The target is the CP-type G domain of the small ribosomal subunit biogenesis GTPase RsgA from Dichelobacter nodosus.

Target sequence: AGKLKPVASNIDQLLITFAPVPDWQNALLDRFLVAAHQAHIEPAFFCNKSDLFDAQTFAAAENRLAIYHQLGYRVFYGSIYQKTGLEELTHWLSGRQTVICGQSGVGKSSFIHYLMPDIDVWTQAVSAARGFGQHTTRNARRYPLDAHTAIIDTPGVRGF

Starting minibinder sequence: MKNFSEAALRIFMLGVMRIQQFINGESDDPKDSLDTYTDAAKILLKAMGLSEDELEAVLATGDTDKMKEFGKKVIAAYKKWIAE

All structures and binding effects described here are computed predictions, not measurements.

Trial 1 makes the change Leu14His in the starting binder, which is the reference until a variant improves on it. Leu14, in helix 1, rests against the target's Asp30, Ile67 and Leu71. The prediction classes the mutant as strongly affinity-reducing. The variant has no reliable modelled position on the target, probably because a polar ring is a poor partner for two aliphatic side chains.

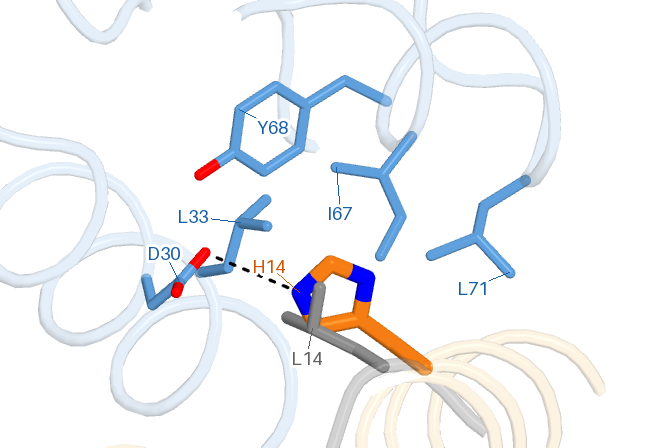
Leu14His, with the old side chain in gray, the new one in orange, and target residues including Asp30, Ile67 and Leu71 in blue. Here and below, any dashes link polar atoms that lie close in one sampled model; some don't hold up in repeat predictions, and the text doesn't count them.

Trial 2 combines Ala7Val with Leu14Asn. Ala7 only grazes the target's His37, while Leu14 sits against Asp30, Ile67 and Leu71. Once both changes are made, the binder is predicted to bind far more loosely. No dependable complex emerges. A second polar residue at position 14 is the likely cause, although the valine's effect cannot be separated.

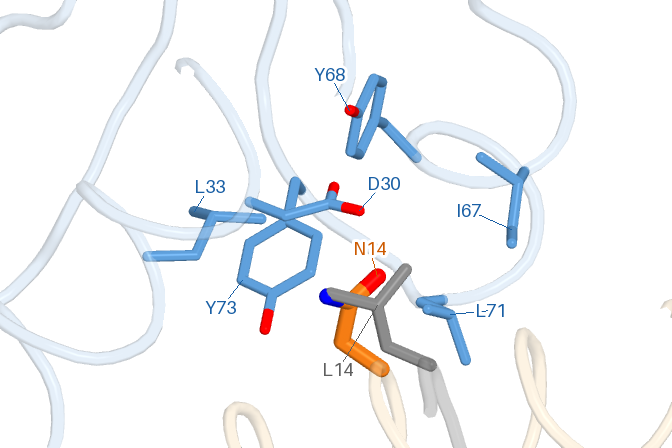
Leu14Asn, overlaid on the reference pose near target Asp30, Ile67 and Leu71.

Trial 3 tests Arg18Ala in helix 1. The arginine forms a salt bridge with the target's Asp30, hydrogen-bonds to Tyr68 and touches Asn26 and Ile67. In this mutant, predicted binding is greatly diminished. The binder cannot be placed with confidence, plausibly because a methyl group supplies neither the charge nor the reach for those interactions.

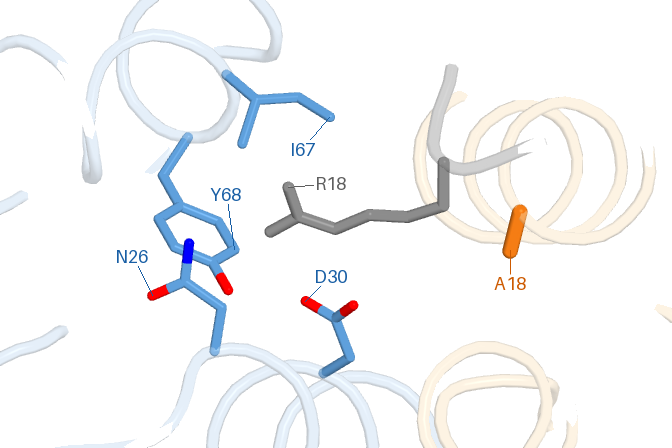
Arg18Ala, overlaid on the reference pose near target Asn26, Asp30, Ile67 and Tyr68.

Trial 4 makes the change Arg10Lys, where helix 1 lies against the target's Tyr73. The computed verdict is a large gain, and the variant becomes the reference. Lys10 still touches Tyr73. Elsewhere, binder Met17 gains contact with target Gln70, binder Asp28 meets target Arg64, and binder Phe4 leaves target His40. The binder's Asp32 exchanges its salt bridge to Arg31 for a hydrogen bond to the backbone of Asn26. The smaller cationic side chain may let the whole binder settle into a better position.

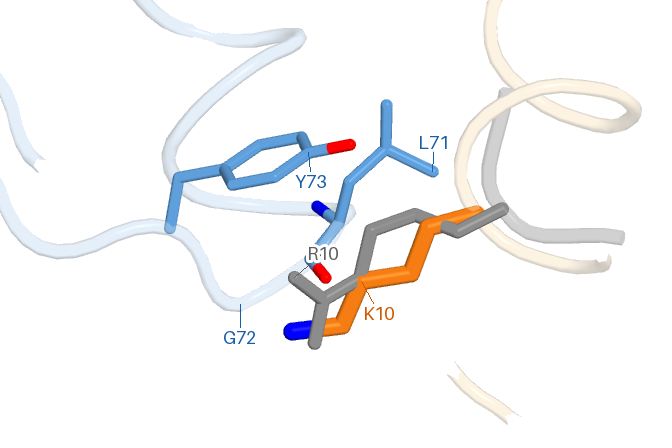
Arg10Lys beside target Leu71, Gly72 and Tyr73.

Trial 5 tests Thr36Ile in helix 2, where the threonine now touches the target's Asn26 and Ala27. If changed this way, the binder is expected to bind about as strongly, so Thr36 stays. Isoleucine touches only Ala27, and binder Asp32 loses its hydrogen bonds to the target backbone. The added nonpolar surface may offset those losses.

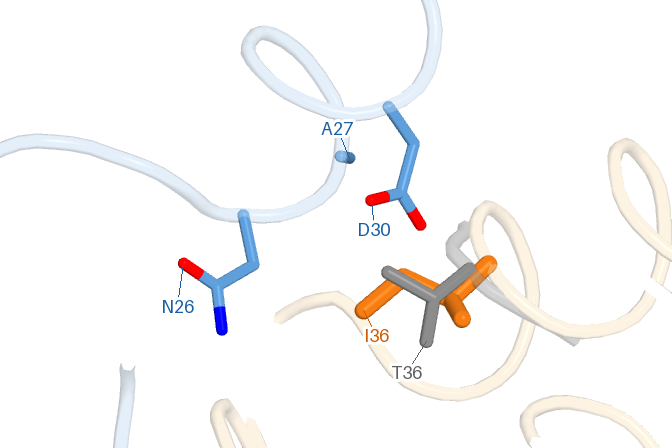
Thr36Ile beside target Asn26, Ala27 and Asp30.

Trial 6 pairs Lys10Leu with Lys46Thr. Lys10 lies against the target's Tyr73, and Lys46, in helix 2, brushes its Gln38. Adding these changes should make binding far weaker. The variant has no trustworthy docked arrangement. Losing the more engaged lysine, at position 10, seems the likelier cause, but neither change is tested alone.

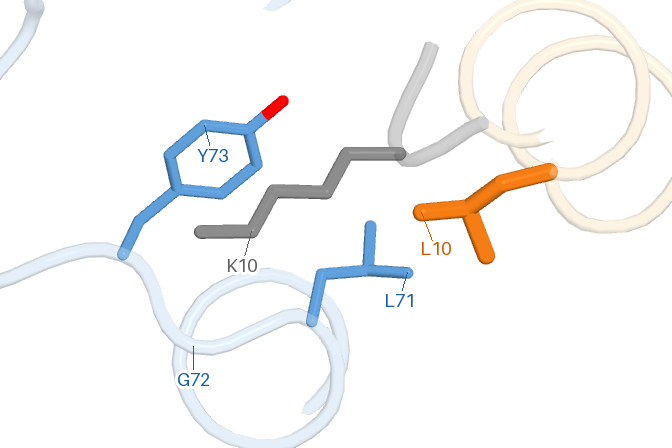
Lys10Leu, overlaid on the reference pose near target Leu71, Gly72 and Tyr73.

Trial 7 combines Lys10Leu with Arg18Met, replacing the neighbor of target Tyr73 and the partner of target Asp30, Ile67 and Tyr68. The predicted classification is strongly affinity-reducing, and the binder's placement is uncertain. Methionine is long but cannot form a salt bridge, so either lost charge, or both, could be responsible.

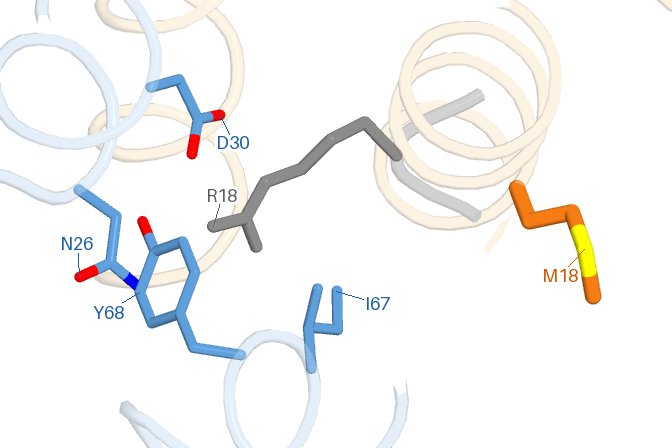
Arg18Met, overlaid on the reference pose near target Asp30, Ile67 and Tyr68.

Trial 8 tests Leu14Arg, at the position facing the target's Asp30, Ile67 and Leu71. With arginine in place, the binder is predicted to hold the target far more loosely. No convincing complex forms in the prediction. Although Asp30 offers an opposite charge, it already pairs with the binder's Arg18, and this site appears to need a compact nonpolar side chain.

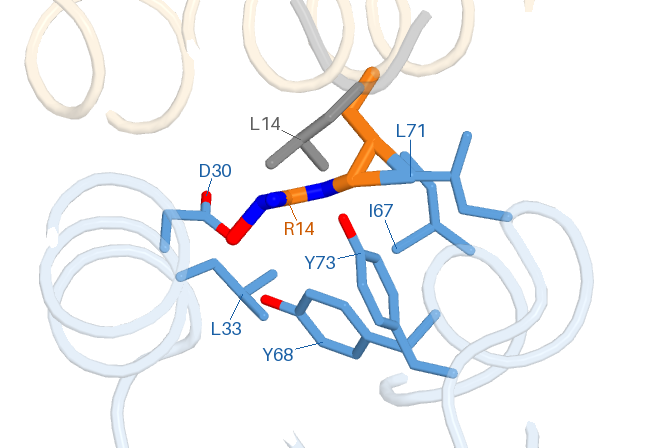
Leu14Arg among target Asp30, Leu33, Ile67 and Leu71.

Trial 9 makes the single change Lys10Val beside the target's Tyr73. The mutant's computed binding is sharply diminished, with no well-defined position on the target. Valine is short, uncharged and less favorable in a helix, and any of these properties could matter.

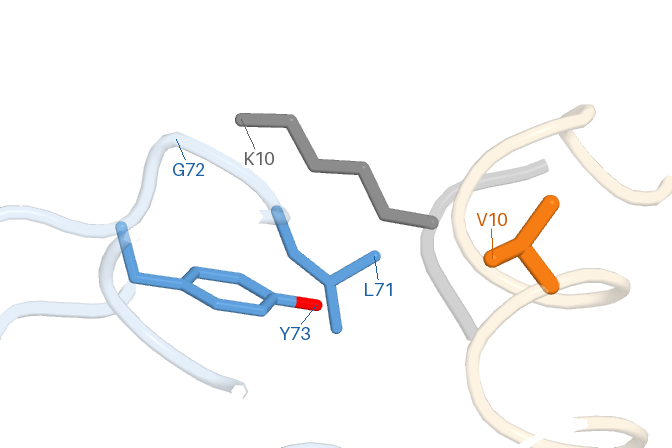
Lys10Val, overlaid on the reference pose near target Leu71, Gly72 and Tyr73.

Trial 10 joins Gln21Thr to Asp32Leu. Gln21 has no lasting target contact, whereas Asp32, in helix 2, touches the target's Gln25 and Ala27 and hydrogen-bonds to the backbone of Asn26 and Ala27. The predicted verdict is a large loss. Thr21 remains free, Leu32 touches only Ala27, and the binder's Met17 and Asp28 lose target Gln70 and Arg64. Aspartate suits the exposed backbone amides at the start of a target helix, and leucine cannot accept their hydrogen bonds. This is the likely explanation, though Gln21Thr may contribute.

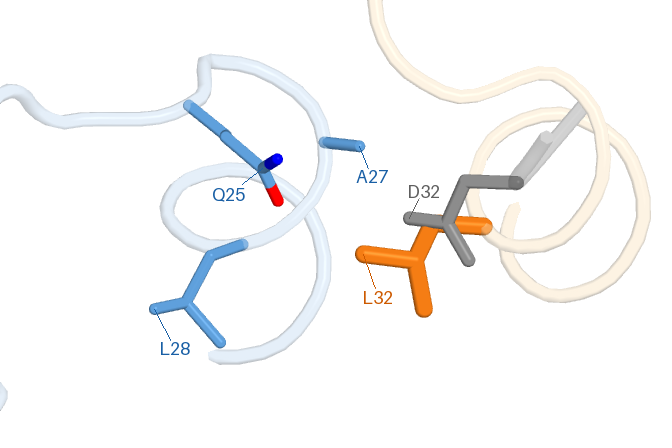
Asp32Leu near target Gln25, Ala27 and Leu28, with the reference overlaid on the new pose.

Trial 11 introduces Ala7Ser and Met13Gln in helix 1. Ala7 grazes the target's His37, and Met13 leans on its Leu71. If given both changes, the binder is predicted to bind more strongly, and this variant becomes the reference. Ser7 hydrogen-bonds to His37, while Gln13 keeps the Leu71 contact. Binder Asp32 gains contact with target Asn26, while binder Asp28 and Ile43 loosen from target Arg64 and Val34. The new hydrogen bond may help, as may a polar residue at position 13, but neither change can take sole credit.

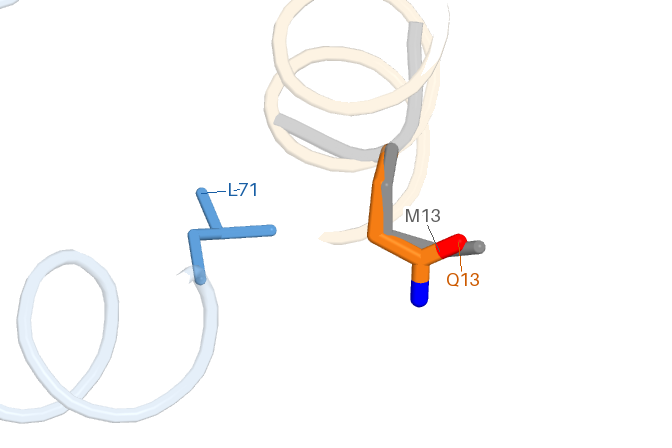
Met13Gln beside target Leu71.

Trial 12 pairs Gly15Ala with Asp35Asn. Gly15 has no persistent target contact, and Asp35, in helix 2, only skims the target's Ala27 and Arg31. Adding the pair should leave binding about the same, and the reference stands. The contacts are unchanged, suggesting that both positions are peripheral enough to accept conservative changes.

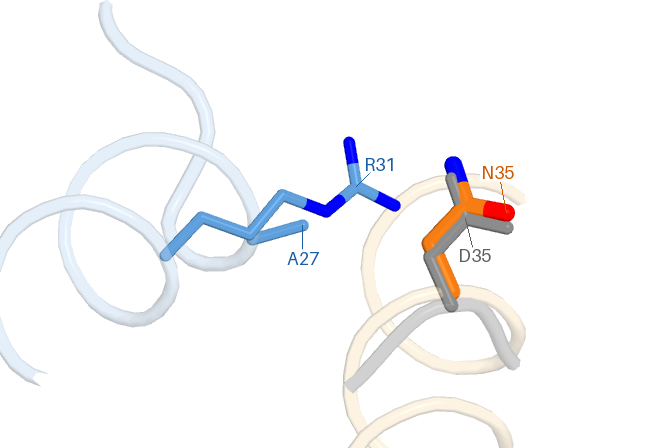
Asp35Asn beside target Ala27 and Arg31.

Trial 13 combines Asp35Asn with Asp39Gln. One helical turn beyond the lightly engaged Asp35, Asp39 forms a salt bridge with the target's Arg31. The mutant is classed as roughly affinity-neutral in the prediction and is not kept. Asn35 skims Ala27, while Gln39 touches Ala27 and Arg31, hydrogen-bonding to the arginine and to the alanine's backbone. These interactions plausibly compensate for the salt bridge.

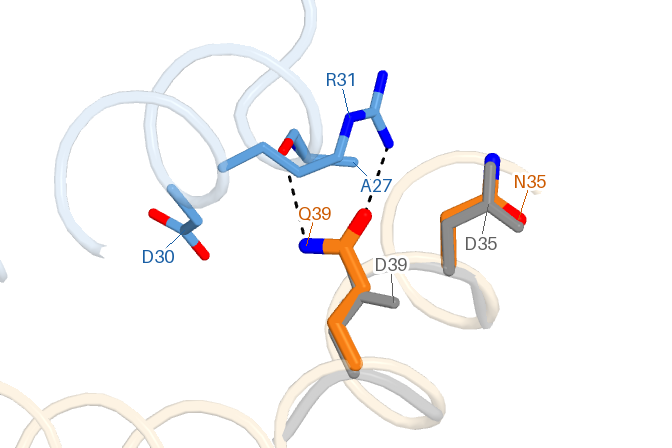
Asp39Gln and Asp35Asn beside target Ala27, Asp30 and Arg31.

Trial 14 tests Ser5Val with Ile43Trp. Ser5, in a loop, lightly touches the target's His37, and Ile43, in helix 2, just reaches its Val34. Once both are replaced, the binder is expected to bind far more loosely. Val5 makes no stable contact, while Trp43 lies against target Val34, His37 and Gln38. Binder Phe4 regains target His40, and the backbone of binder Ala8 hydrogen-bonds to His37, but binder Asp32 loses target Gln25 and Asn26. The bulky indole may tip the binder away from that anchor, though its effect is not isolated.

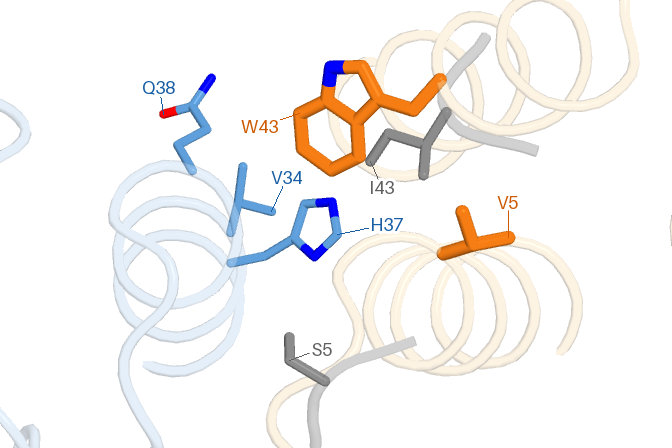
Ile43Trp and Ser5Val with target Val34, His37 and Gln38, the reference overlaid on the new pose.

Trial 15 combines Lys10Val with Asp35Phe. In this reference, Lys10 touches the target's Tyr73 and hydrogen-bonds to the backbone of Leu71, while Asp35 skims target Ala27 and Arg31. The mutant's predicted binding is greatly diminished. Val10 touches Leu71 and Tyr73 without the hydrogen bond, and Phe35 hardly reaches Ala27. Binder Ser7 and Asp28 gain packing against target His37 and Arg64, but binder Ile11 loses target Leu33. Given trial 9, removing the lysine probably accounts for much of the loss.

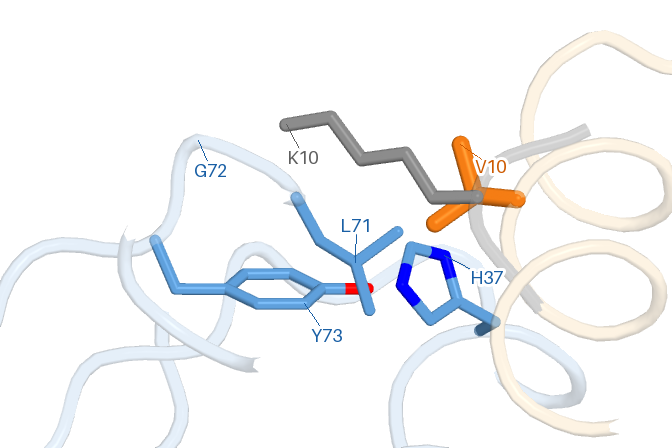
Lys10Val with target His37, Leu71, Gly72 and Tyr73.

Trial 16 pairs Lys2Arg with Asp35Asn. Lys2 lies in a loop with no regular target contact, and Asp35 grazes the target's Ala27 and Arg31. The computed verdict is about neutral, so neither change is carried forward. Arg2 stays free and Asn35 grazes the same residues, which again suggests that the charge at position 35 matters little.

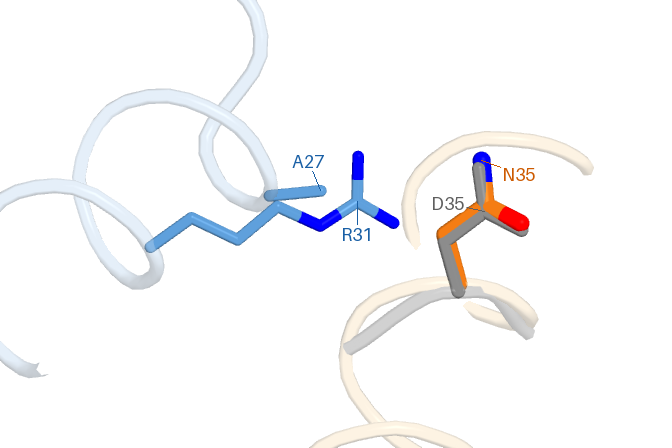
Asp35Asn near target Ala27 and Arg31.

Trial 17 tests Arg18Tyr, at the residue that pairs with the target's Asp30, hydrogen-bonds to Tyr68 and touches Asn26 and Ile67. If so changed, the binder is predicted to bind far less strongly. No reliable binding arrangement is found. Tyrosine offers bulk and a hydroxyl group, but apparently neither substitutes for a positive charge beside Asp30.

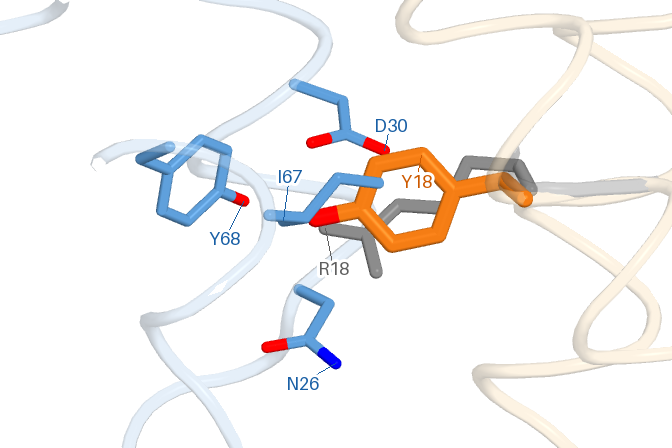
Arg18Tyr, overlaid on the reference pose near target Asn26, Asp30, Ile67 and Tyr68.

Trial 18 makes the change Ser7Gln, replacing the serine that hydrogen-bonds to the target's His37. Adding it should make little difference to binding, and Ser7 stays. Gln7 lies against His37 and hydrogen-bonds to the backbone of target Ile41, so one polar interaction seems to stand in for another.

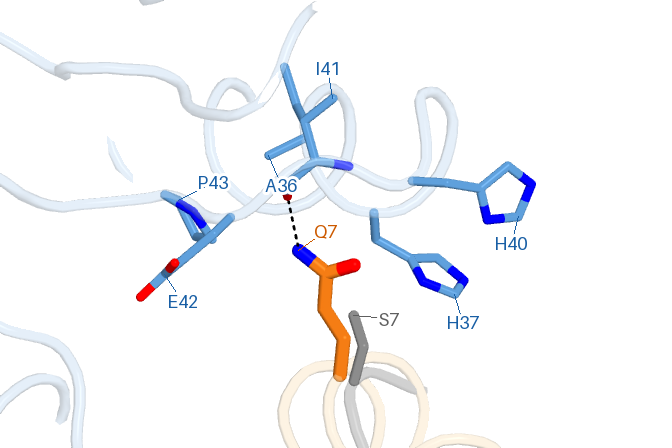
Ser7Gln near target His37, His40 and Ile41.

The best design is the reference from trial 11, carrying Ala7Ser, Arg10Lys and Met13Gln. It is predicted to bind far better than the starting binder, and its interface is modelled with confidence.

Final sequence: MKNFSESALKIFQLGVMRIQQFINGESDDPKDSLDTYTDAAKILLKAMGLSEDELEAVLATGDTDKMKEFGKKVIAAYKKWIAE

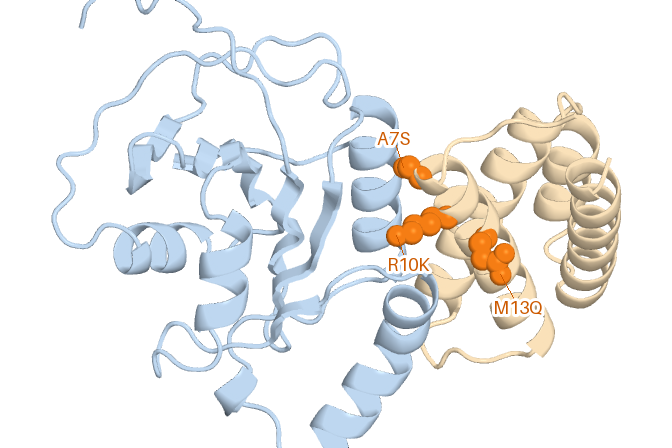
The final complex, with the target in pale blue, the binder in pale orange, and the side chains changed from the start as orange spheres.

The predictions favor a binder whose first helix carries three key residues: a nonpolar Leu14 against target Ile67 and Leu71, a cationic Arg18 for target Asp30 and Tyr68, and Lys10, in preference to arginine, for target Tyr73 and the Leu71 backbone. The binder's Ile11 and Met17 add nonpolar contacts but are not varied. Ser7 and Gln13 are favored as a pair, with glutamine about equally good at position 7.

In helix 2, the predictions appear to favor a hydrogen-bond acceptor such as Asp32 for the backbone of target Asn26 and Ala27. Modest changes at binder positions 35, 36 and 39 are tolerated. The changes to avoid are polar or charged residues at 14, uncharged residues at 18 and valine at 10. On the weaker evidence of paired changes, leucine at 10 or 32 and tryptophan at 43 are also disfavored.